A nanobody against a Streptomyces GCN5 family acetyltransferase

A glutamate on one strand of this Streptomyces GCN5 family acetyltransferase sits among hydrophobic side chains and takes hydrogen bonds from the CDR3 loop of a 125-residue nanobody. All structures and binding outcomes here are computational predictions, not measurements, and only experiments could confirm them.

Target sequence: MALRDETLTRTRQASPDDLWPVNELHERCSARSRLLRYQRAKDRLTEREWRLLSDPARGWTFLTHPKDASDHIIGITHLMRLPDEPGAVELAMLVEDAWQSKGLGTALTLRAVALAQATGQHTLMASVLAVNHRALALVRRVCPSCTVAEGGERTFRMRL

Starting nanobody: QVQLVESGGGVVQTGDSLMLSCTVSGHISSINGTGWFRQTPRKQREFVAAIDSSDGSTIYGNSVKGRFTVSRDNAKNMVYLRMNSLKPEDTAVYFCAVKVSLFTNPESEEGYGYWGQGTQVTVSS

Folding the sequences together gives this model.
Amino acid sequence: MALRDETLTRTRQASPDDLWPVNELHERCSARSRLLRYQRAKDRLTEREWRLLSDPARGWTFLTHPKDASDHIIGITHLMRLPDEPGAVELAMLVEDAWQSKGLGTALTLRAVALAQATGQHTLMASVLAVNHRALALVRRVCPSCTVAEGGERTFRMRL
Amino acid sequence: QVQLVESGGGVVQTGDSLMLSCTVSGHISSINGTGWFRQTPRKQREFVAAIDSSDGSTIYGNSVKGRFTVSRDNAKNMVYLRMNSLKPEDTAVYFCAVKVSLFTNPESEEGYGYWGQGTQVTVSS
């Protein structure tokens, strides 16, 4: 995948063995980027959390890296099934600060939507802090019919 | 199927302590946490406390900070809410719920998918 600055990236499915490079990504992220993703202070993922997030029965987790640096994870994309709502998936993303604003977040979101559609999902959900203007703009581009309510947190549901 | 059963509610006096229990059963292989909410007849459901299943971190509603403690017993699949220094304004039906969303704020009820039937707590002045 080519970014806006022409840097080439590659995206692959995560495995249980990827916890260490995933947590190196968390260490390189700013506290603000982690806060916007987790909506609370969070420095790293636990082994239990990662086993859940990398379990193919629970959904899809993809890792993004520069073409020539496969161990340097710069982005993670989750598309995870809601256990109480068959056909619904939730989307979350973390992109390393130095790699933001290059079109990567938009491209990964569109790819996640396409995957949800191709696998027959009916609903995509995302939760975004109101101060996360980049994520809100992205949601509006992907879901023009979604309404942004006033308040601190927004949960969006998109019919697929 | 996941089932939740609250217990420990009752009638107490201002200043008393009470402990609520939530037993979680069923197919819950990937539950991200357990939360406590409360409801009075004239108000929207209020977040009380939550505990994360993976790292044990806790979060509290502002009206209960310093007075309430949430804890868990993983061996028994139980979550507890210890309520100290109870006030008449703590009178409510208390519900436990399982967080099914991985990515929503723990204070938001929208991320919770399985709910108990509730237990009444009444605090007399």

Numbering runs sequentially along each chain and follows no antibody scheme. The glutamate is target Glu90, and binder Leu102 and Phe103 lie against it and its neighbours. Nearby, the binder's CDR2 faces target Arg40, Lys42 and Glu49. Each variant makes one edit to the parent sequence, meaning the best design so far.

1. Binder Ser101, in CDR3, hydrogen-bonds to target Glu90. What does Ser101Pro do? It is expected to reduce affinity, and the model cannot place the variant on the target reliably. Proline has neither a hydroxyl nor a backbone NH, and its ring may distort the stretch of loop that meets Glu90. The parent sequence stays.

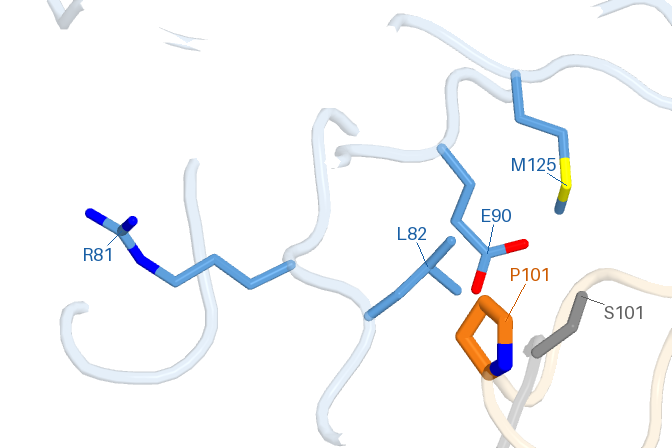
Ser101Pro overlaid on the parent's pose near target Arg81, Leu82, Glu90 and Met125, with the old side chain gray, the new one orange and target residues blue. In every panel, a dashed line is a polar contact in that particular model; the description keeps to bonds found in a majority of the models.

2. How does Ser30Met fare, at a CDR1 position that only grazes target Arg58? Predicted affinity is essentially unchanged, so the edit is dropped. Methionine does rest against target Arg58 and Pro83, but the added contact may be too small to repay the cost of ordering a flexible side chain.

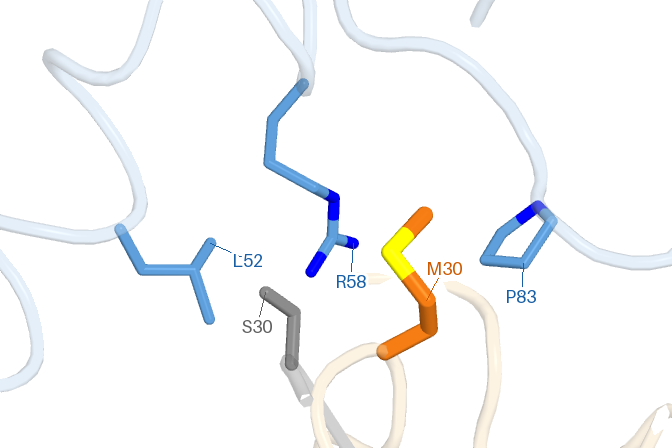
Ser30Met with target Leu52, Arg58 and Pro83.

3. Binder Leu102 lies against target Leu52 and Met80, and its backbone hydrogen-bonds to Glu90. What follows from Leu102Phe? The result is a large predicted gain, and this variant becomes the parent sequence. The ring keeps those contacts and also reaches target Leu53 and Arg58, suggesting that it fills a hydrophobic space more completely. Binder Ile31 and Ser54 gain hydrogen bonds to target Arg48, while binder Phe103 trades target Met80 for Tyr38. Binder Ser101 gives up its bond to Glu90.

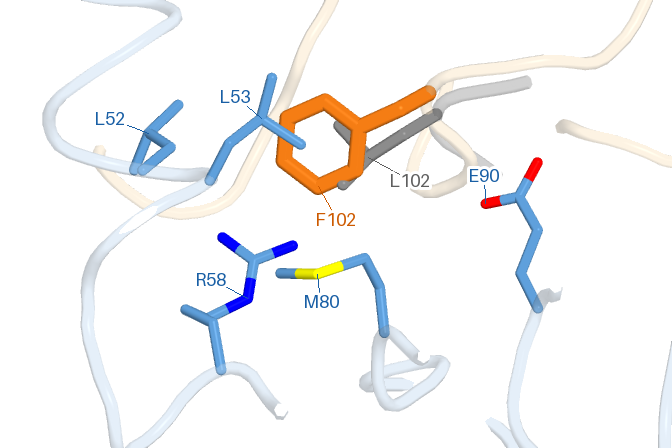
Leu102Phe with target Leu52, Leu53, Arg58, Met80 and Glu90.

4. In CDR2, binder Ser57 just brushes target Arg40. What is the effect of Ser57Leu? It is expected to enhance affinity and is carried forward. Leucine settles against Arg40, which also forms a salt bridge with binder Asp55, although it loses contact with binder Pro106. Arginine has a hydrocarbon stem beneath its charged tip, and covering that stem may steady it for pairing.

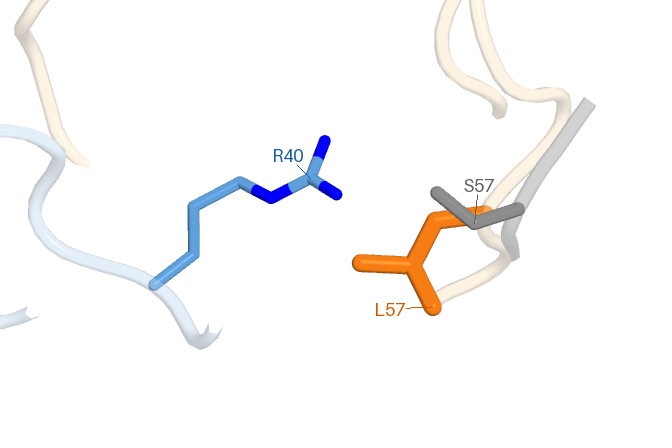
Ser57Leu with target Arg40.

5. Binder Ser101 now has only faint contact with target Leu82, Glu90 and Met125. What happens with Ser101Lys? There is a predicted loss, and serine stays. Lysine presses against those same residues without forming a salt bridge to Glu90. Some hydrogen bonds appear elsewhere, but binder Phe102 leaves target Arg58. Taken with the proline result, this suggests that the loop sits best with a small, unconstrained residue here.

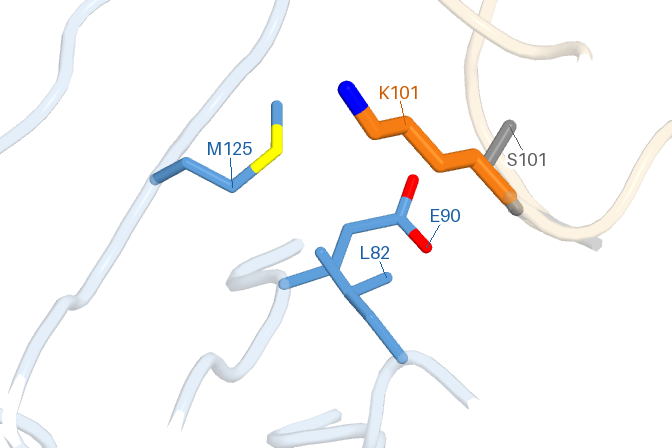
Ser101Lys with target Leu82, Glu90 and Met125.

6. The backbone of binder Asn105, in CDR3, hydrogen-bonds to target Glu153. Where does Asn105Ser leave the design? Expected affinity holds about level, and the parent sequence is retained. Serine makes the same backbone bond, which probably explains why the swap matters so little.

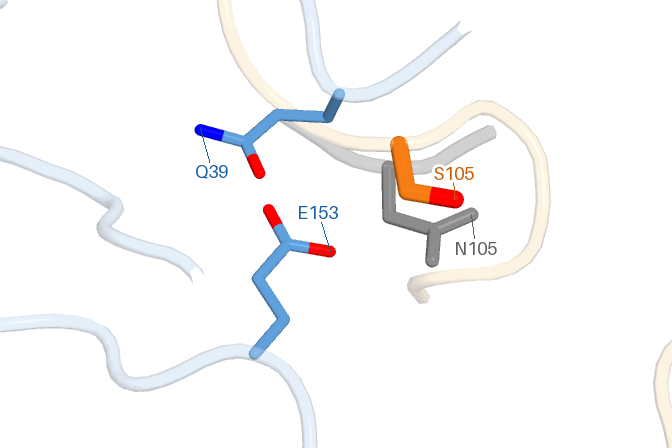
Asn105Ser with target Gln39 and Glu153.

7. Farther along CDR3, binder Ser108 skims target Glu153. What comes of Ser108Tyr? It is expected to reduce affinity sharply and is discarded. Tyrosine lies against Glu153, and binder Asp55 is no longer near the like charge of target Glu49. Neither change explains the result, though a bulky ring might disturb the loop's shape or shield the glutamate from water.

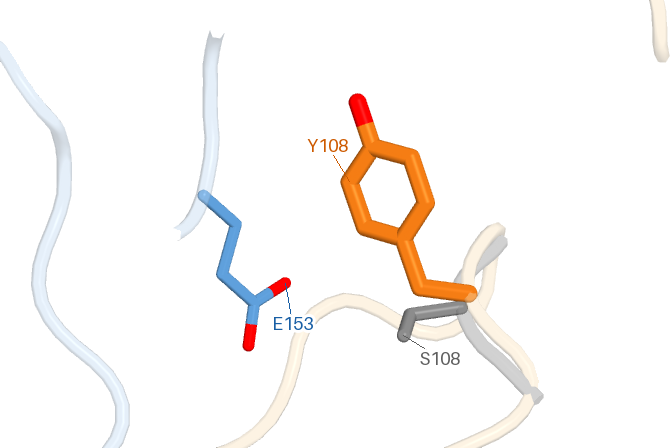
Ser108Tyr with target Glu153.

8. Binder Thr104 lightly touches target Tyr38, Gln39, Glu90, Met125, Ser127, Glu153 and Thr155. How does Thr104Gly compare? A large loss is predicted, so threonine remains. The glycine backbone bonds to Glu90, as does binder Ser101, but binder Phe102 slips off target Leu52 and Arg58 and meets Tyr38. Threonine may be a close-fitting spacer that holds the neighbouring ring in position.

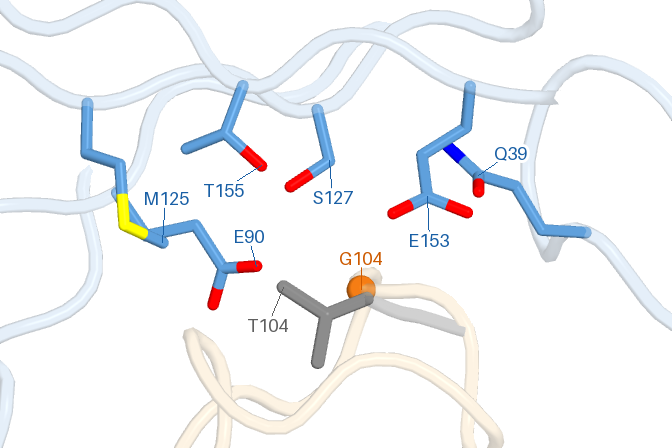
Thr104Gly with target Gln39, Glu90, Met125, Ser127, Glu153 and Thr155.

9. In CDR1, binder Ser29 sits at the fringe of target Arg48 and Leu52. What does Ser29His do? It brings no clear predicted gain or loss and is not adopted. A hydrogen bond to Arg48 forms through the backbone, but the histidine ring itself seems to add little.

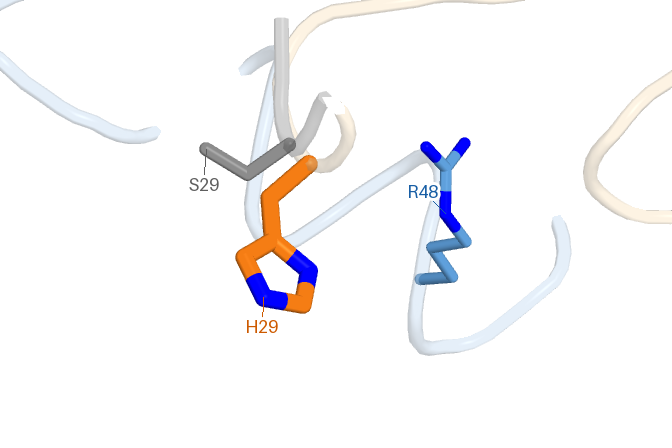
Ser29His with target Arg48.

10. Binder Phe103 nestles among target Arg37, Tyr38, Leu53, His78, Glu90 and Ala92, with a backbone hydrogen bond to Glu90. What is the outcome of Phe103Glu? The edit is expected to reduce affinity greatly and is rejected. No dependable bound arrangement emerges. Glutamate probably leaves the ring's pocket underfilled while putting a negative charge beside Glu90.

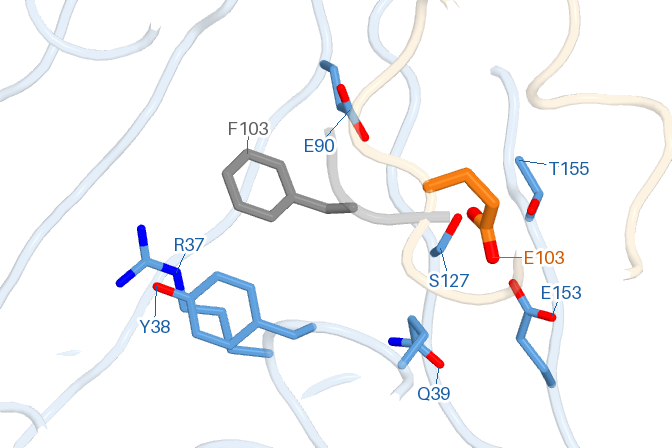
Phe103Glu overlaid on the parent's pose near target Arg37, Tyr38, Gln39, Glu90, Ser127, Glu153 and Thr155.

11. What about Phe102Arg, which replaces the binder ring lying against target Leu52, Leu53, Arg58 and Met80? The predicted loss is large, and phenylalanine stays. Arginine keeps only the Leu53 contact and the backbone bond to Glu90, and binder Ile31 and Ser54 lose their bonds to target Arg48. A positive side chain probably suits neither the hydrophobic surface nor the nearby Arg58.

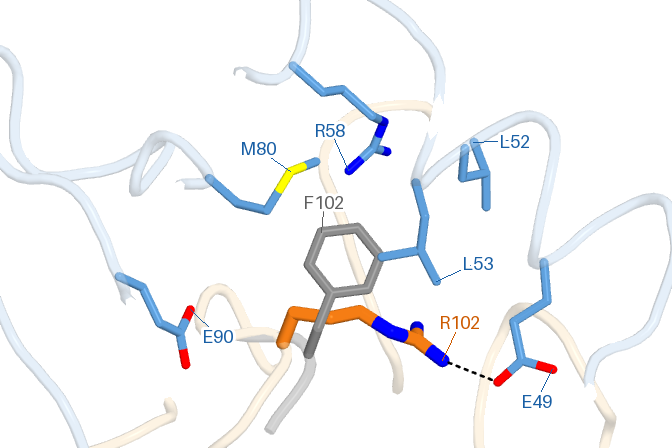
Phe102Arg with target Glu49, Leu52, Leu53, Arg58, Met80 and Glu90.

12. Binder Asn32, in CDR1, makes glancing contact with target Leu52 and Arg58. How does Asn32Ser turn out? It is expected to reduce affinity and is set aside. Serine has no lasting contact with the target, and binder Phe102 loses target Met80. Asparagine may help indirectly by supporting the position of that ring.

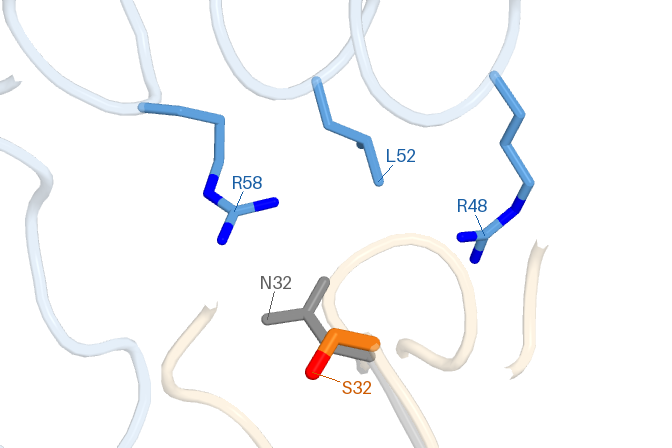
Asn32Ser with target Arg48, Leu52 and Arg58.

13. Binder Ser29 still lies at the edge of target Arg48 and Leu52. What does Ser29Asp bring? A gain is predicted, making this the new parent sequence. Aspartate only grazes those residues and target Arg58, while binder Phe103 gains a backbone bond to target Gln39 and binder Asn105 rests against it. No salt bridge forms at position 29, so longer-range attraction to the arginines is a plausible reason. Histidine, which lacks the negative charge, offered no such predicted benefit.

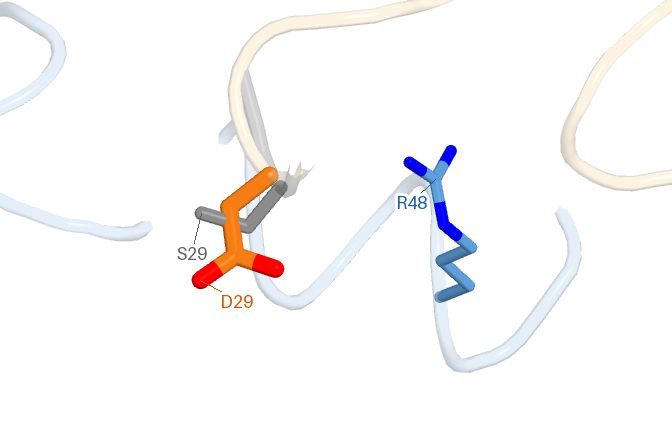
Ser29Asp with target Arg48.

14. Binder Phe102 spans target Leu52, Leu53, Arg58 and Met80. With Leu57 and Asp29 now in the binder, what does the reversion Phe102Leu do? It is expected to reduce affinity substantially, and the ring is kept. Leucine holds Leu52, Met80 and the backbone bond to Glu90 but falls short of Leu53 and Arg58. Binder Ser101 regains its bond to Glu90, while binder Phe103 loses target Tyr38. Ring size and shape appear to matter beyond hydrophobicity alone.

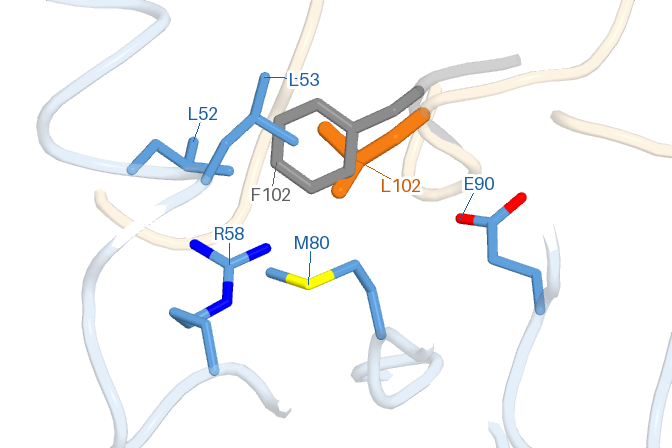
Phe102Leu with target Leu52, Leu53, Arg58, Met80 and Glu90.

15. Binder Ser54, in CDR2, lies against target Thr46 and Glu49 and hydrogen-bonds to Arg48. What follows from Ser54Thr? The edit gives a predicted loss and is left behind. Only the Glu49 contact survives, and binder Phe103 loses its bond to target Gln39. Threonine still has a hydroxyl, but its extra methyl may keep that group from lining up with Arg48.

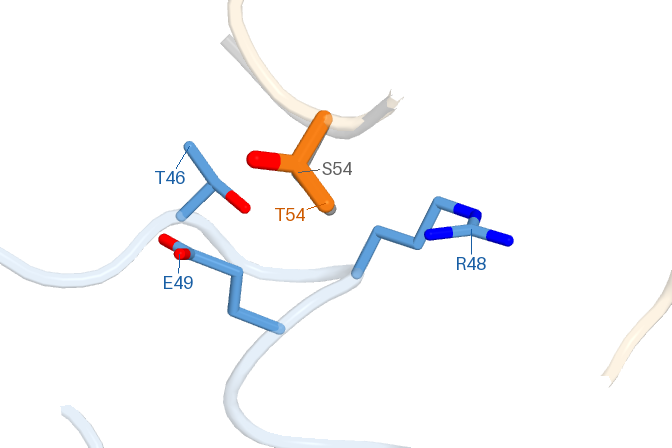
Ser54Thr with target Thr46, Arg48 and Glu49.

16. Binder Asp55 forms salt bridges with target Arg40 and Lys42. What is the effect of Asp55Gly? Affinity is expected to fall, so aspartate remains. Glycine makes no sustained target contact. Binder Asp52 also loses its salt bridge to Arg40, and binder Ser54 its bond to target Arg48, despite some new CDR3 contacts. Asp55 probably moors CDR2 to this positively charged target loop.

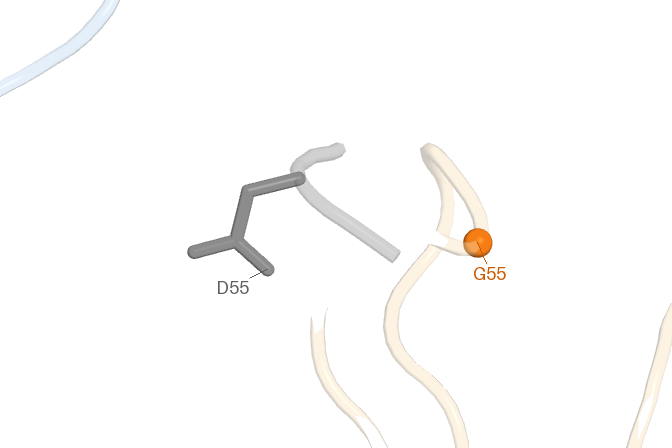
Asp55Gly with the parent binder overlaid on the variant's pose, where no target residue is near enough to draw.

17. How does Ser54Ala fare, at the binder serine that meets target Thr46, Arg48 and Glu49? It is expected to reduce affinity and is not kept. Like threonine, alanine retains only the Glu49 contact. The two edits together suggest that this position needs both a hydroxyl and a compact shape.

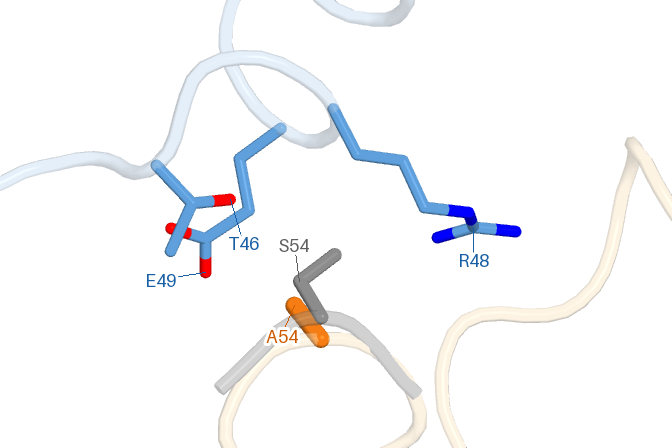
Ser54Ala with target Thr46, Arg48 and Glu49.

18. Binder Thr104 now brushes target Tyr38, Gln39, Glu90 and Met125. What happens with Thr104Ile? A loss is predicted, leaving the parent sequence in place. Isoleucine leans on target Thr155, but binder Phe103 loses target Tyr38 and binder Asn105 loses target Gln39. Since glycine also fared poorly, threonine's modest size and polarity seem to seat the loop best.

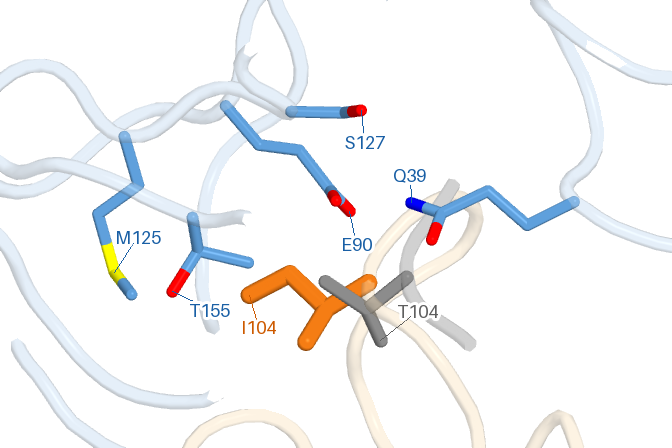
Thr104Ile with target Gln39, Glu90, Met125, Ser127 and Thr155.

The best design overall is variant 13, which carries Leu102Phe, Ser57Leu and Ser29Asp. It shows a large predicted gain over the starting nanobody, and its interface is modelled with confidence.

Final nanobody: QVQLVESGGGVVQTGDSLMLSCTVSGHIDSINGTGWFRQTPRKQREFVAAIDSSDGLTIYGNSVKGRFTVSRDNAKNMVYLRMNSLKPEDTAVYFCAVKVSFFTNPESEEGYGYWGQGTQVTVSS

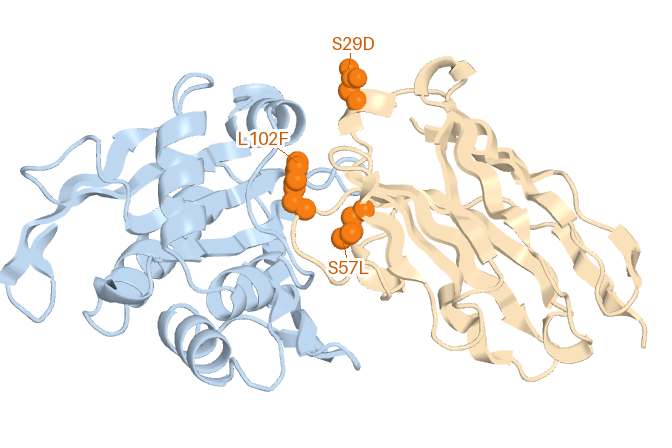
The whole final complex, with the target pale blue, the binder pale orange and side chains that differ from the start as orange spheres.

For this target, the predictions favor aromatic rings at binder positions 102 and 103, with their backbone hydrogen-bonded to target Glu90. Binder Phe102 covers target Leu52, Leu53, Arg58 and Met80, while binder Phe103 fills the space lined by target Arg37, Tyr38, His78 and Ala92. Binder Ser101, Thr104 and Asn32 appear to keep these rings seated, even though they make little target contact themselves.

Around that core, the predictions favor a binder that complements the target's basic residues. Binder Asp55 pairs with target Arg40 and Lys42, Leu57 provides a hydrophobic surface for Arg40, Ser54 offers a compact hydroxyl to target Arg48, and Asp29 places negative charge near target Arg48 and Arg58.

They disfavor arginine or leucine at binder position 102, glutamate at 103, proline or lysine at 101, glycine or isoleucine at 104, and a bulky ring at 108. Extra contact alone is a poor guide, since several larger side chains touch the target more firmly with no predicted gain.